A phenylalanine near the N terminus is the lone aromatic side chain in a site otherwise rich in aliphatic and acidic residues. It belongs to the target, a DUF4926 domain-containing protein from Corynebacterium, and the binder is an antibody Fv. All structures and binding changes here are computed, not measured.

Target sequence: MPFNLFQTVRLTTDIPADESIDPPEPALSAGTTGTVVDLLDGTAYLVEFADDQGRTIALPALTEDQITRA

Starting design: VH: QVQLVQSGAEVKKPGSSVKVSCKASGGFNSNSLFSWVRQAPGQGLEWMGGIITDNGKPNYAQKFQGRVTITADESTSTAYMELSSLRSEDTAVYYCARLYYDGELKEFWGQGTLVTVSS VL: DIVMTQSPDSLAVSLGERATINCKSSQSLVSKKYLSRLIAWYQQKPGQPPKLLIYWGSTRASGVPDRFSGSGSGTDFTLTISSLQAEDVAVYYCQQMFVPPFTFGQGTKVEIK

Co-folded model of the target and the binder:
Amino acid sequence: MPFNLFQTVRLTTDIPADESIDPPEPALSAGTTGTVVDLLDGTAYLVEFADDQGRTIALPALTEDQITRA
Amino acid sequence: QVQLVQSGAEVKKPGSSVKVSCKASGGFNSNSLFSWVRQAPGQGLEWMGGIITDNGKPNYAQKFQGRVTITADESTSTAYMELSSLRSEDTAVYYCARLYYDGELKEFWGQGTLVTVSS
Amino acid sequence: DIVMTQSPDSLAVSLGERATINCKSSQSLVSKKYLSRLIAWYQQKPGQPPKLLIYWGSTRASGVPDRFSGSGSGTDFTLTISSLQAEDVAVYYCQQMFVPPFTFGQGTKVEIK
């Protein structure tokens, strides 16, 4: 079942840190919640993860298998 | 047919609070972003804050942090914005807007609520 | 908060000519290829609420004429009206949608020259 814009989702797997980008994105653990902010080409989702201050720490593109309903 | 209907105009004294409501006549989509945007006379749009109805998570522009509270009541399909410690520069039209996706991105705006702050 | 800065503050364009409005973000997620997708553009006429024109950087909202187009690269984003019509006289705003809070630019007034 597809996820929708502004839906809260939860990682099903760990996402490794991405040191190849600027600024680098930290690793994210399975179970971390995020918010869908873009519905990419029908096979991927742009998901925003934020710290407890609401500051965006990562904005990975994730496939349906990497997230679940929170 | 979706319509956003806001509460009526208000005249407030400095130091008081105002709470504006925004009712979605076609019901609430749990995956909506409700935003509050104000516009002072002759000025541009200023995003104040919003709430994602799926998780009730509000977010506020830094300028309004500590003075604004945004809530949503799914049972009545109504979003609220409360602004406290009012001052004359808070005189503006306050809009609510609802953004959601149902095969295309749709955004609906309320009619606006004029809030006048004067002594 | 990300600050969105539009330029110019106002412009006058002859009927049928091109109008170009720029919007620049104070923050770039430079490594993200999707940054330009998270920009929206709005038209506002006097006494009316804003109207969504462009979302996801370049997608026209339903009912928006194809003379309106959006593009962007890095921190710089552009709304183009390829052939200005009389009904296009309005104030135009960009909005970033990639991180809350979803801030607007200060607006650009477009007039007939």

Numbering runs sequentially along each chain. Binder residues are marked VH or VL, and unmarked residues are the target's. Each step alters the incumbent, the best design so far.

Step 1. VH N31I changes a CDR-H1 asparagine that grazes Asn4, Leu5, Phe6 and Gln7. VL P100F changes a CDR-L3 proline resting on Glu48. How should this variant rank against the starting design?

Result: Above it in predicted binding, so both substitutions are kept. VH Ile31 settles against Phe6 and Gln7, while VL Phe100 only brushes Glu48. A nonpolar side chain plausibly suits the Phe6 ring better than an amide, though neither substitution is tested alone.

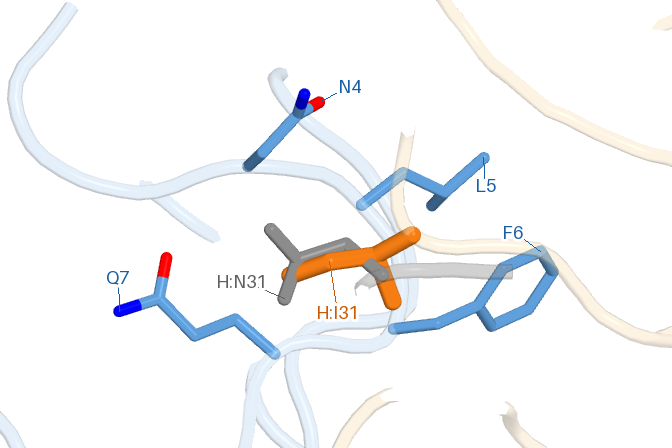
VH N31I beside Asn4, Leu5, Phe6 and Gln7, with the old side chain gray, the new one orange and target residues blue. These views use one predicted model apiece and draw its polar contacts as dashes; only those that persist from model to model count as bonds in the text.

Step 2. In CDR-L1, VL Y34L replaces a tyrosine lying across Leu40, Leu46 and Ala61, and VL R37K an arginine that pairs with Asp38 and leans on Leu40. Does the variant show enhanced affinity?

Result: No, predicted affinity is diminished. The pose shifts, VL Leu34 keeps only Leu46, and VL Lys37 finds no lasting partner. VL Ser36 hydrogen-bonds to Asp38, but VL Leu38 loses Leu46. Positive charge alone apparently cannot reproduce arginine's forked, longer-reaching grip.

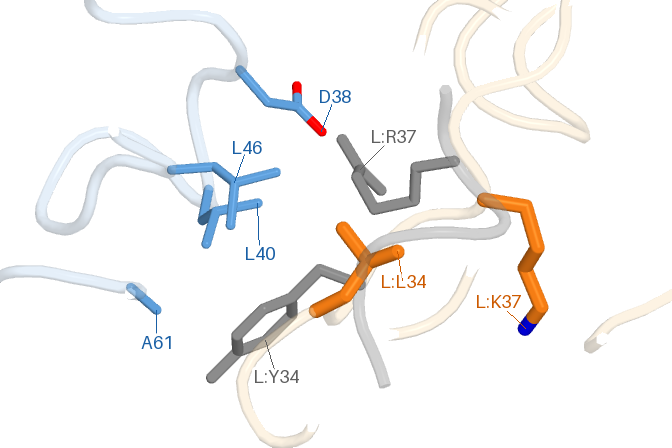
VL Y34L and R37K with Asp38, Leu40, Leu46 and Ala61.

Step 3. VH L99I alters a CDR-H3 contact with Phe6. VL R37H changes Asp38's salt-bridge partner, VL L38V a leucine against Asp38 and Leu46, and VL F100V a ring skimming Glu48. What is the binding outcome?

Result: Impaired binding is predicted. VH Ile99 still meets Phe6, and VL Val100 grazes Glu48 and Thr56. VL His37 and VL Val38 scarcely reach Asp38, so shortening these CDR-L1 side chains is the likeliest cost.

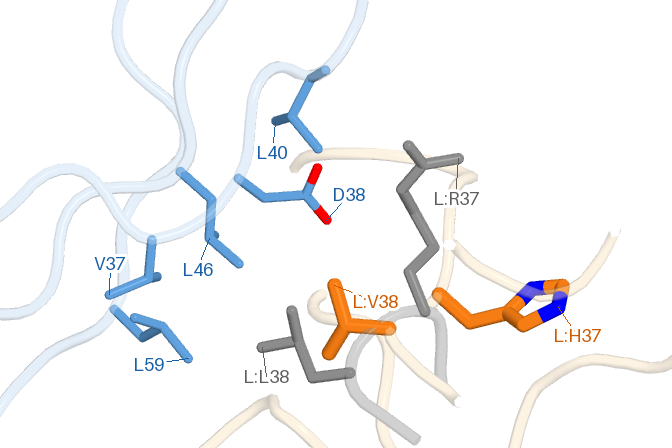
VL R37H and L38V near Val37, Asp38, Leu40, Leu46 and Leu59.

Step 4. VH L99V shortens the leucine on Phe6, and VH Y101R replaces a CDR-H3 tyrosine against Leu5 and Leu39. Would the pair be worth keeping?

Result: No, predicted binding declines sharply. The variant cannot be placed reliably, so its contacts are unknown. A charge between leucines and less cover for Phe6 could both hurt.

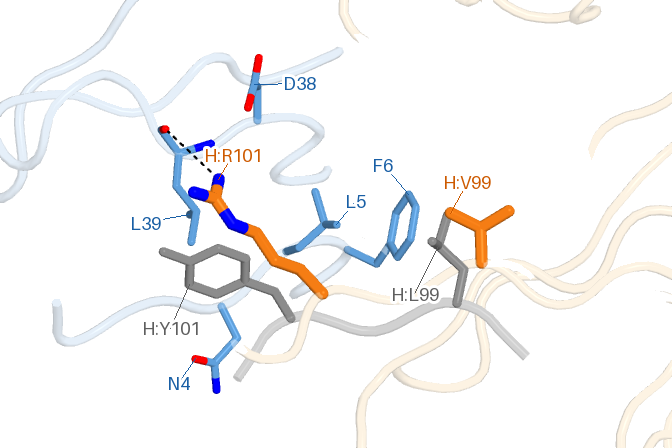
VH Y101R and L99V with Asn4, Leu5, Phe6, Asp38 and Leu39.

Step 5. VH G56L adds a side chain at a CDR-H2 position with no regular target contact. VH L99F makes the leucine on Phe6 aromatic. Would this variant outcompete the incumbent?

Result: Plausibly it would, the prediction says, and it becomes the incumbent. VH Phe99 meets Phe6, VH Leu56 stays clear of the target, and VL Trp56 gains Leu5. Ring-against-ring packing may help, although an indirect effect of VH Leu56 remains possible.

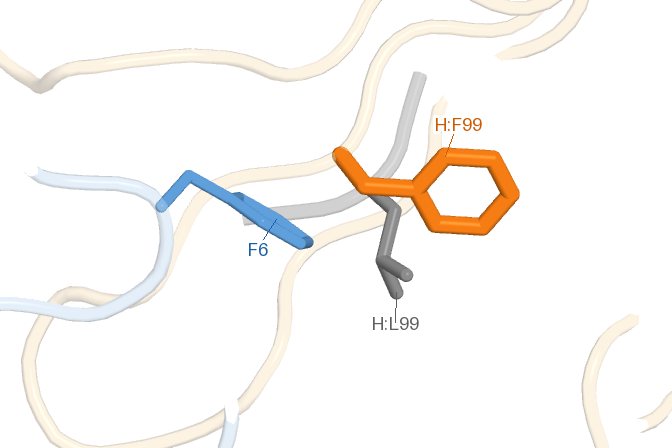
VH L99F beside Phe6.

Step 6. VH Y101V replaces the tyrosine that touches Leu5 and Leu39 and makes a backbone hydrogen bond to Asn4. VL F100S removes a ring loosely near Glu48, Gly54 and Thr56. Where should the variant rank?

Result: Far below the incumbent in predicted binding. VH Val101 retains only Leu5, probably being too short to reach Leu39. VL Ser100 makes a backbone hydrogen bond to Thr56, which VL Val99 leaves. New contacts from VH Asn59 to Gly54 and VH Gln65 to Gln53 do not compensate.

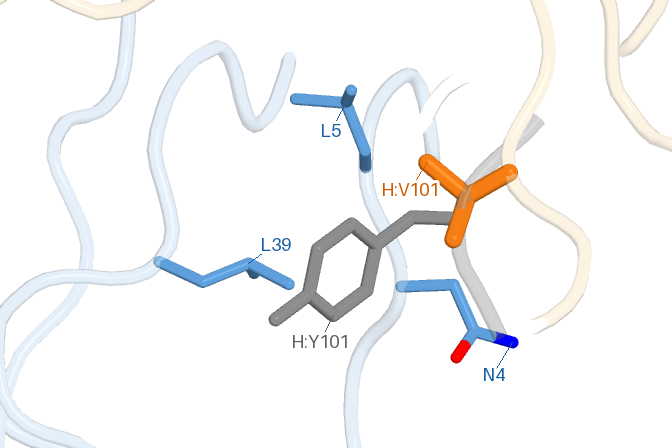
VH Y101V with Asn4, Leu5 and Leu39.

Step 7. VH L33W enlarges a CDR-H1 leucine on Phe6, and VL Y34I replaces the tyrosine over Leu40, Leu46 and Ala61. Is affinity enhanced?

Result: No, it is predicted to be greatly diminished, and no dependable complex emerges. Tryptophan may crowd Phe6, while isoleucine may cover too little of the leucine patch.

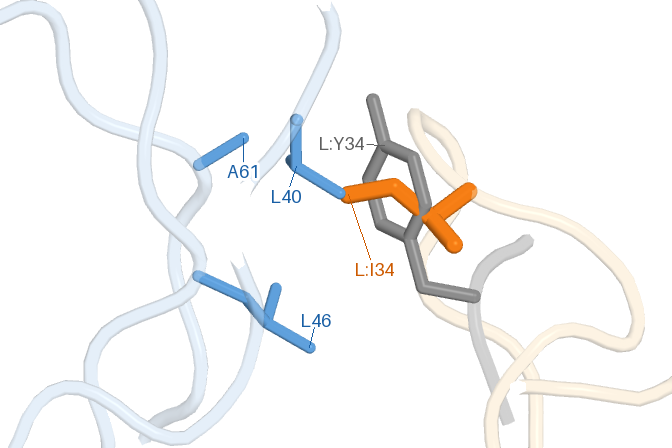
VL Y34I with Leu40, Leu46 and Ala61.

Step 8. VH D54Q changes a CDR-H2 aspartate hydrogen-bonded to the Thr8 backbone, and VH Y101H the partner of Asn4, Leu5 and Leu39. VL V30H alters a position without steady contact, and VL W56Y shrinks the CDR-L2 ring against Leu5, Asp38 and Leu39. How is binding affected?

Result: Severely impaired binding is predicted, with the pose uncertain. Both rings facing Leu5 and Leu39 become smaller and more polar, which may matter, but no single substitution can be blamed.

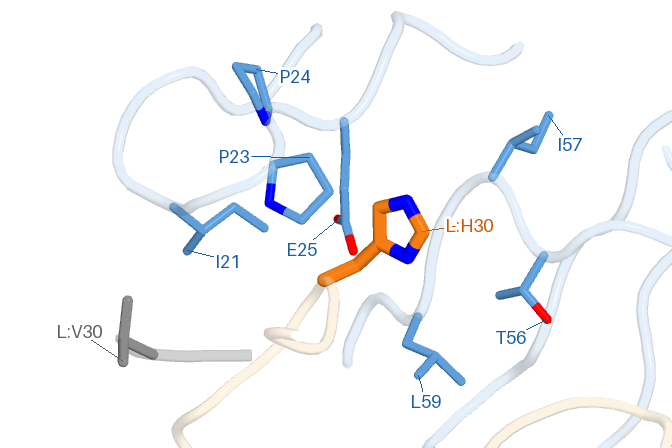
VL V30H near Ile21, Pro23, Glu25, Thr56 and Leu59, with the variant laid onto the earlier design's pose.

Step 9. VH L33F and F99L alter contacts with Phe6, and VH Y101R replaces the tyrosine at Asn4, Leu5 and Leu39. VL K32Y replaces a lysine that touches Ile21 and Leu59, pairs with Glu25 and hydrogen-bonds to the Leu59 backbone. Is this set worth adopting?

Result: No, modelled binding drops steeply, and the complex is too uncertain to read. Leucine served at VH 99 in earlier incumbents, so suspicion falls more on the other substitutions, particularly the arginine shared with step 4 and the removal of Glu25's charged partner.

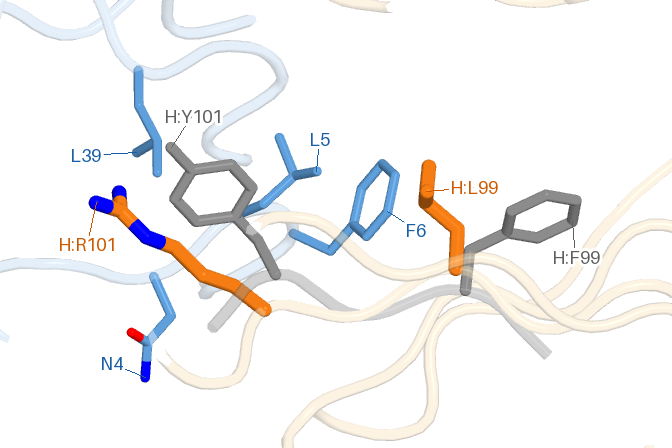
VH Y101R and F99L with Asn4, Leu5, Phe6 and Leu39.

Step 10. VH I31V trims the isoleucine on Phe6 and Gln7, and VH I52E makes a CDR-H2 contact with Phe6 acidic. Would the variant outcompete the incumbent?

Result: No, it is predicted to lose. VH Val31 keeps only Gln7, and VH Glu52 instead touches and hydrogen-bonds to Thr35. Both let go of Phe6, suggesting that the new polar bond cannot repay the lost nonpolar cover.

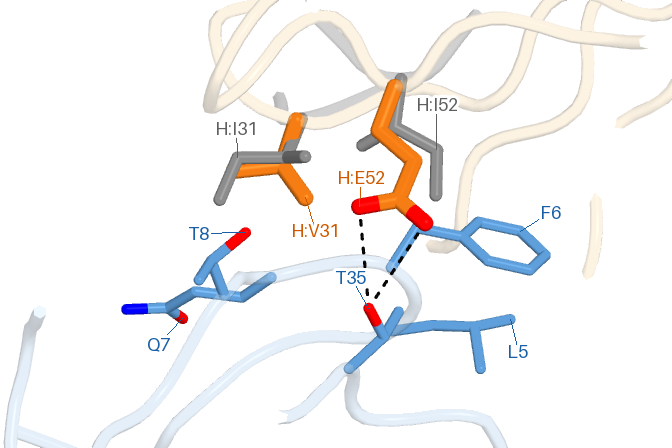
VH I31V and I52E among Leu5, Phe6, Gln7, Thr8 and Thr35.

Step 11. VH D54T changes the partner of the Thr8 backbone, and VL L29N a leucine grazing Asp22. VL R37I replaces the arginine at Asp38 and Leu40, and VL W56R the tryptophan at Leu5, Asp38 and Leu39. How should this variant rank?

Result: Far below the incumbent in predicted binding, without a trustworthy pose. Isoleucine cannot form the Asp38 salt bridge, and arginine is probably a poor stand-in for a broad ring against leucines.

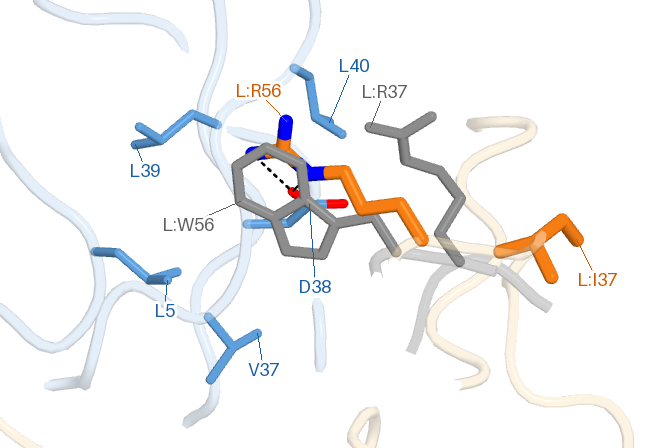
VL W56R and R37I with Leu5, Val37, Asp38, Leu39 and Leu40.

Step 12. VL Y34S removes the ring over Leu40, Leu46 and Ala61. VL L38I reshapes a leucine touching Val37, Asp38 and Leu46. Does affinity rise?

Result: No, computed affinity is diminished. VL Ser34 merely skims Asp38, Leu40 and Leu46, and VL Ile38 has no persistent contact. Like valine in step 3, isoleucine branches near the backbone and seems to lack leucine's reach here.

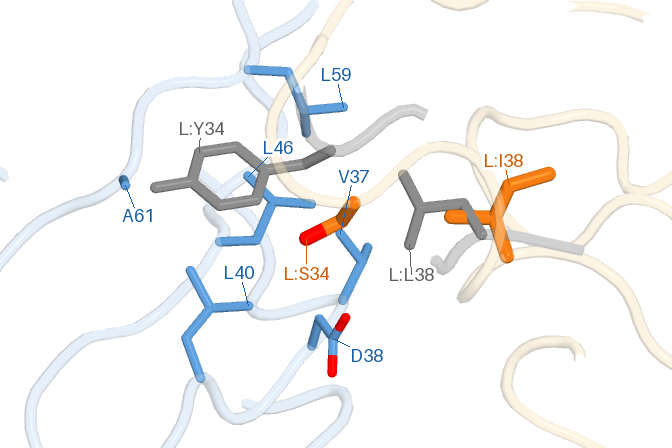
VL Y34S and L38I with Val37, Asp38, Leu40, Leu46, Leu59 and Ala61.

Step 13. VH L105Y enlarges a CDR-H3 residue just touching Leu5, and VL L29I alters the leucine grazing Asp22. What happens to binding?

Result: Strongly impaired binding is predicted. VH Tyr105 presses on Leu5, VL Ile29 brushes Ile21, and VL Phe100 gains a backbone hydrogen bond to Thr56. However, VL Trp56 loses Leu5 and Leu39, and VH Tyr101 loses its bond to Asn4. The added ring may displace better contacts.

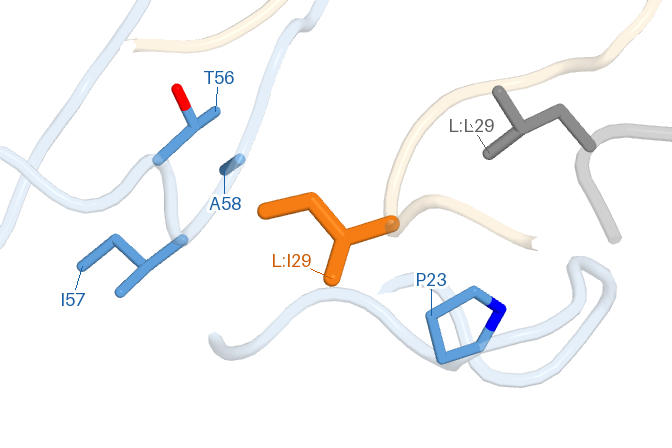
VL L29I near Pro23, Thr56, Ile57 and Ala58, with the old binder laid onto the new pose.

Step 14. VH S32G removes a CDR-H1 side chain that glances off Phe6, and VL R37Y replaces the arginine at Asp38 and Leu40. Would these be worth keeping?

Result: No, predicted binding falls heavily and no pose is credible. Tyrosine cannot supply a countercharge for Asp38, and glycine may loosen CDR-H1.

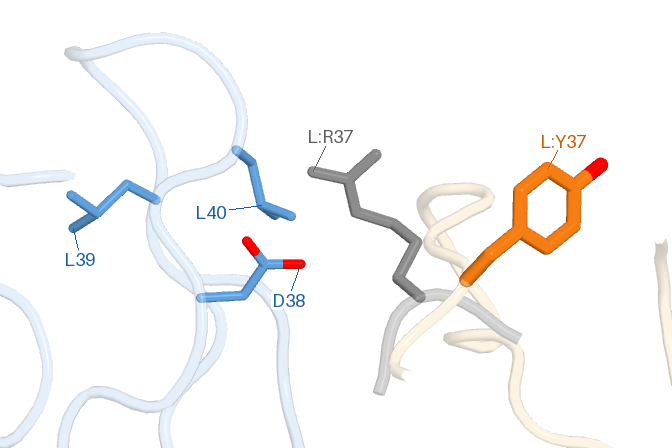
VL R37Y with Asp38, Leu39 and Leu40.

Step 15. In CDR-L1, VL L29H replaces the leucine grazing Asp22, and VL L35G strips a side chain with no stable target contact. Would this variant outcompete the incumbent?

Result: Yes, by a wide predicted margin, and it takes over. VL His29 only brushes Pro23, and VL Gly35 makes no steady contact. VL Ser31 and VL Leu38 gain Leu59, and VL Arg37 lies closer against Asp38. Meanwhile VH Asn55 loses its bond to Thr8, VH Phe99 loses Phe6 and VL Leu38 loses Leu46. Glycine may let the loop reseat, but these contacts hardly explain so large a gain.

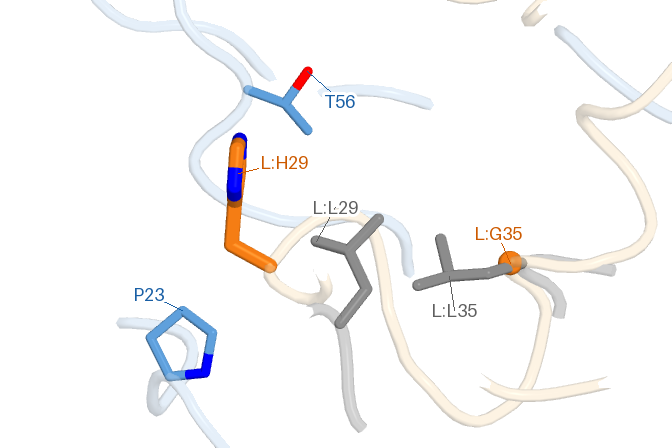
VL L29H and L35G with Pro23 and Thr56, the old binder laid onto the new pose.

Step 16. VL S28K changes a serine grazing Asp22, and VL S31K a serine against Leu59. VL I39L and P101G alter residues without regular target contact. Where should the variant rank?

Result: Above the incumbent in predicted binding, so all are kept. The pose shifts, with VL Lys28 lightly touching Ile21, Asp22 and Pro23, and VL Lys31 brushing Ile21. VL Leu39 and VL Gly101 remain out of contact. VH Asn55 regains Thr8, VH Phe99 regains Phe6 and VL His29 meets Ile21, while VL Phe98 leaves Leu5, Phe6 and Val37. The lysines may complement this acidic loop, though neither forms a salt bridge.

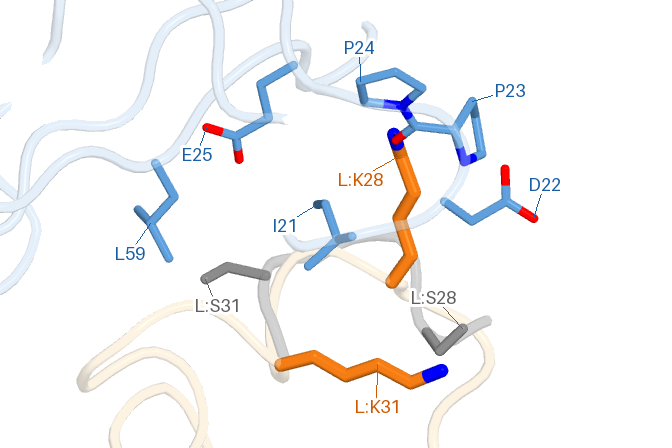
VL S28K and S31K near Ile21, Asp22, Pro23, Pro24, Glu25 and Leu59.

That variant is the overall best, with a confidently modelled interface and far better predicted binding than the start. It carries VH N31I, G56L and L99F, and VL S28K, L29H, S31K, L35G, I39L, P100F and P101G.

Final design: VH: QVQLVQSGAEVKKPGSSVKVSCKASGGFNSISLFSWVRQAPGQGLEWMGGIITDNLKPNYAQKFQGRVTITADESTSTAYMELSSLRSEDTAVYYCARFYYDGELKEFWGQGTLVTVSS VL: DIVMTQSPDSLAVSLGERATINCKSSQKHVKKKYGSRLLAWYQQKPGQPPKLLIYWGSTRASGVPDRFSGSGSGTDFTLTISSLQAEDVAVYYCQQMFVFGFTFGQGTKVEIK

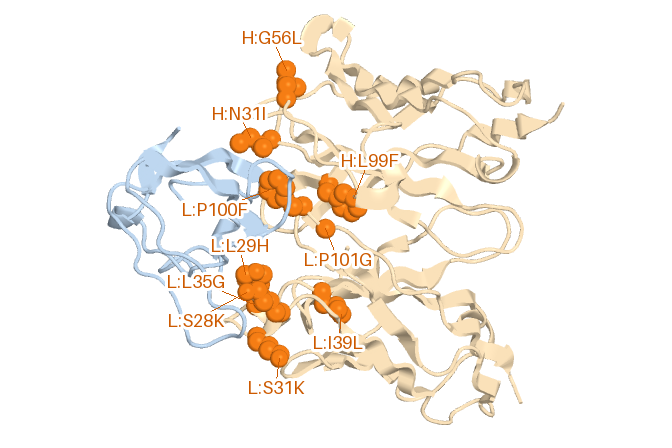
The whole final complex, with the target pale blue, the binder pale orange and side chains that differ from the start as orange spheres.

Because substitutions always come in groups, preferences at single positions are inferences. The predictions favor a nonpolar cradle for Phe6, made of VH Ile31, Leu33, Ile52 and Phe99 with VL Val99, and hydrogen bonds from VH Asp54 and Asn55 to nearby Thr8. They favor broad rings on the target's leucines: VH Tyr101 and VL Trp56 at Leu5 and Leu39, and VL Tyr34 at Leu40 and Leu46, with VL Leu38 reaching Val37, Leu46 and Leu59.

Among the acidic residues, the favored arrangement pairs Asp38 with VL Arg37, and Asp18 and Glu25 with VL Lys32. VL His29 also hydrogen-bonds to Glu25, and the CDR-L3 backbone to Glu48. Glycines at VL 35 and 101 accompany predicted gains, perhaps by letting the loops adjust.

The predictions disfavor replacing VL Arg37, even with lysine, shrinking or charging the rings on the leucines, and early branching at VL 38. They also weigh against a charge beside Phe6 and extra bulk at VH 33 or VH 105.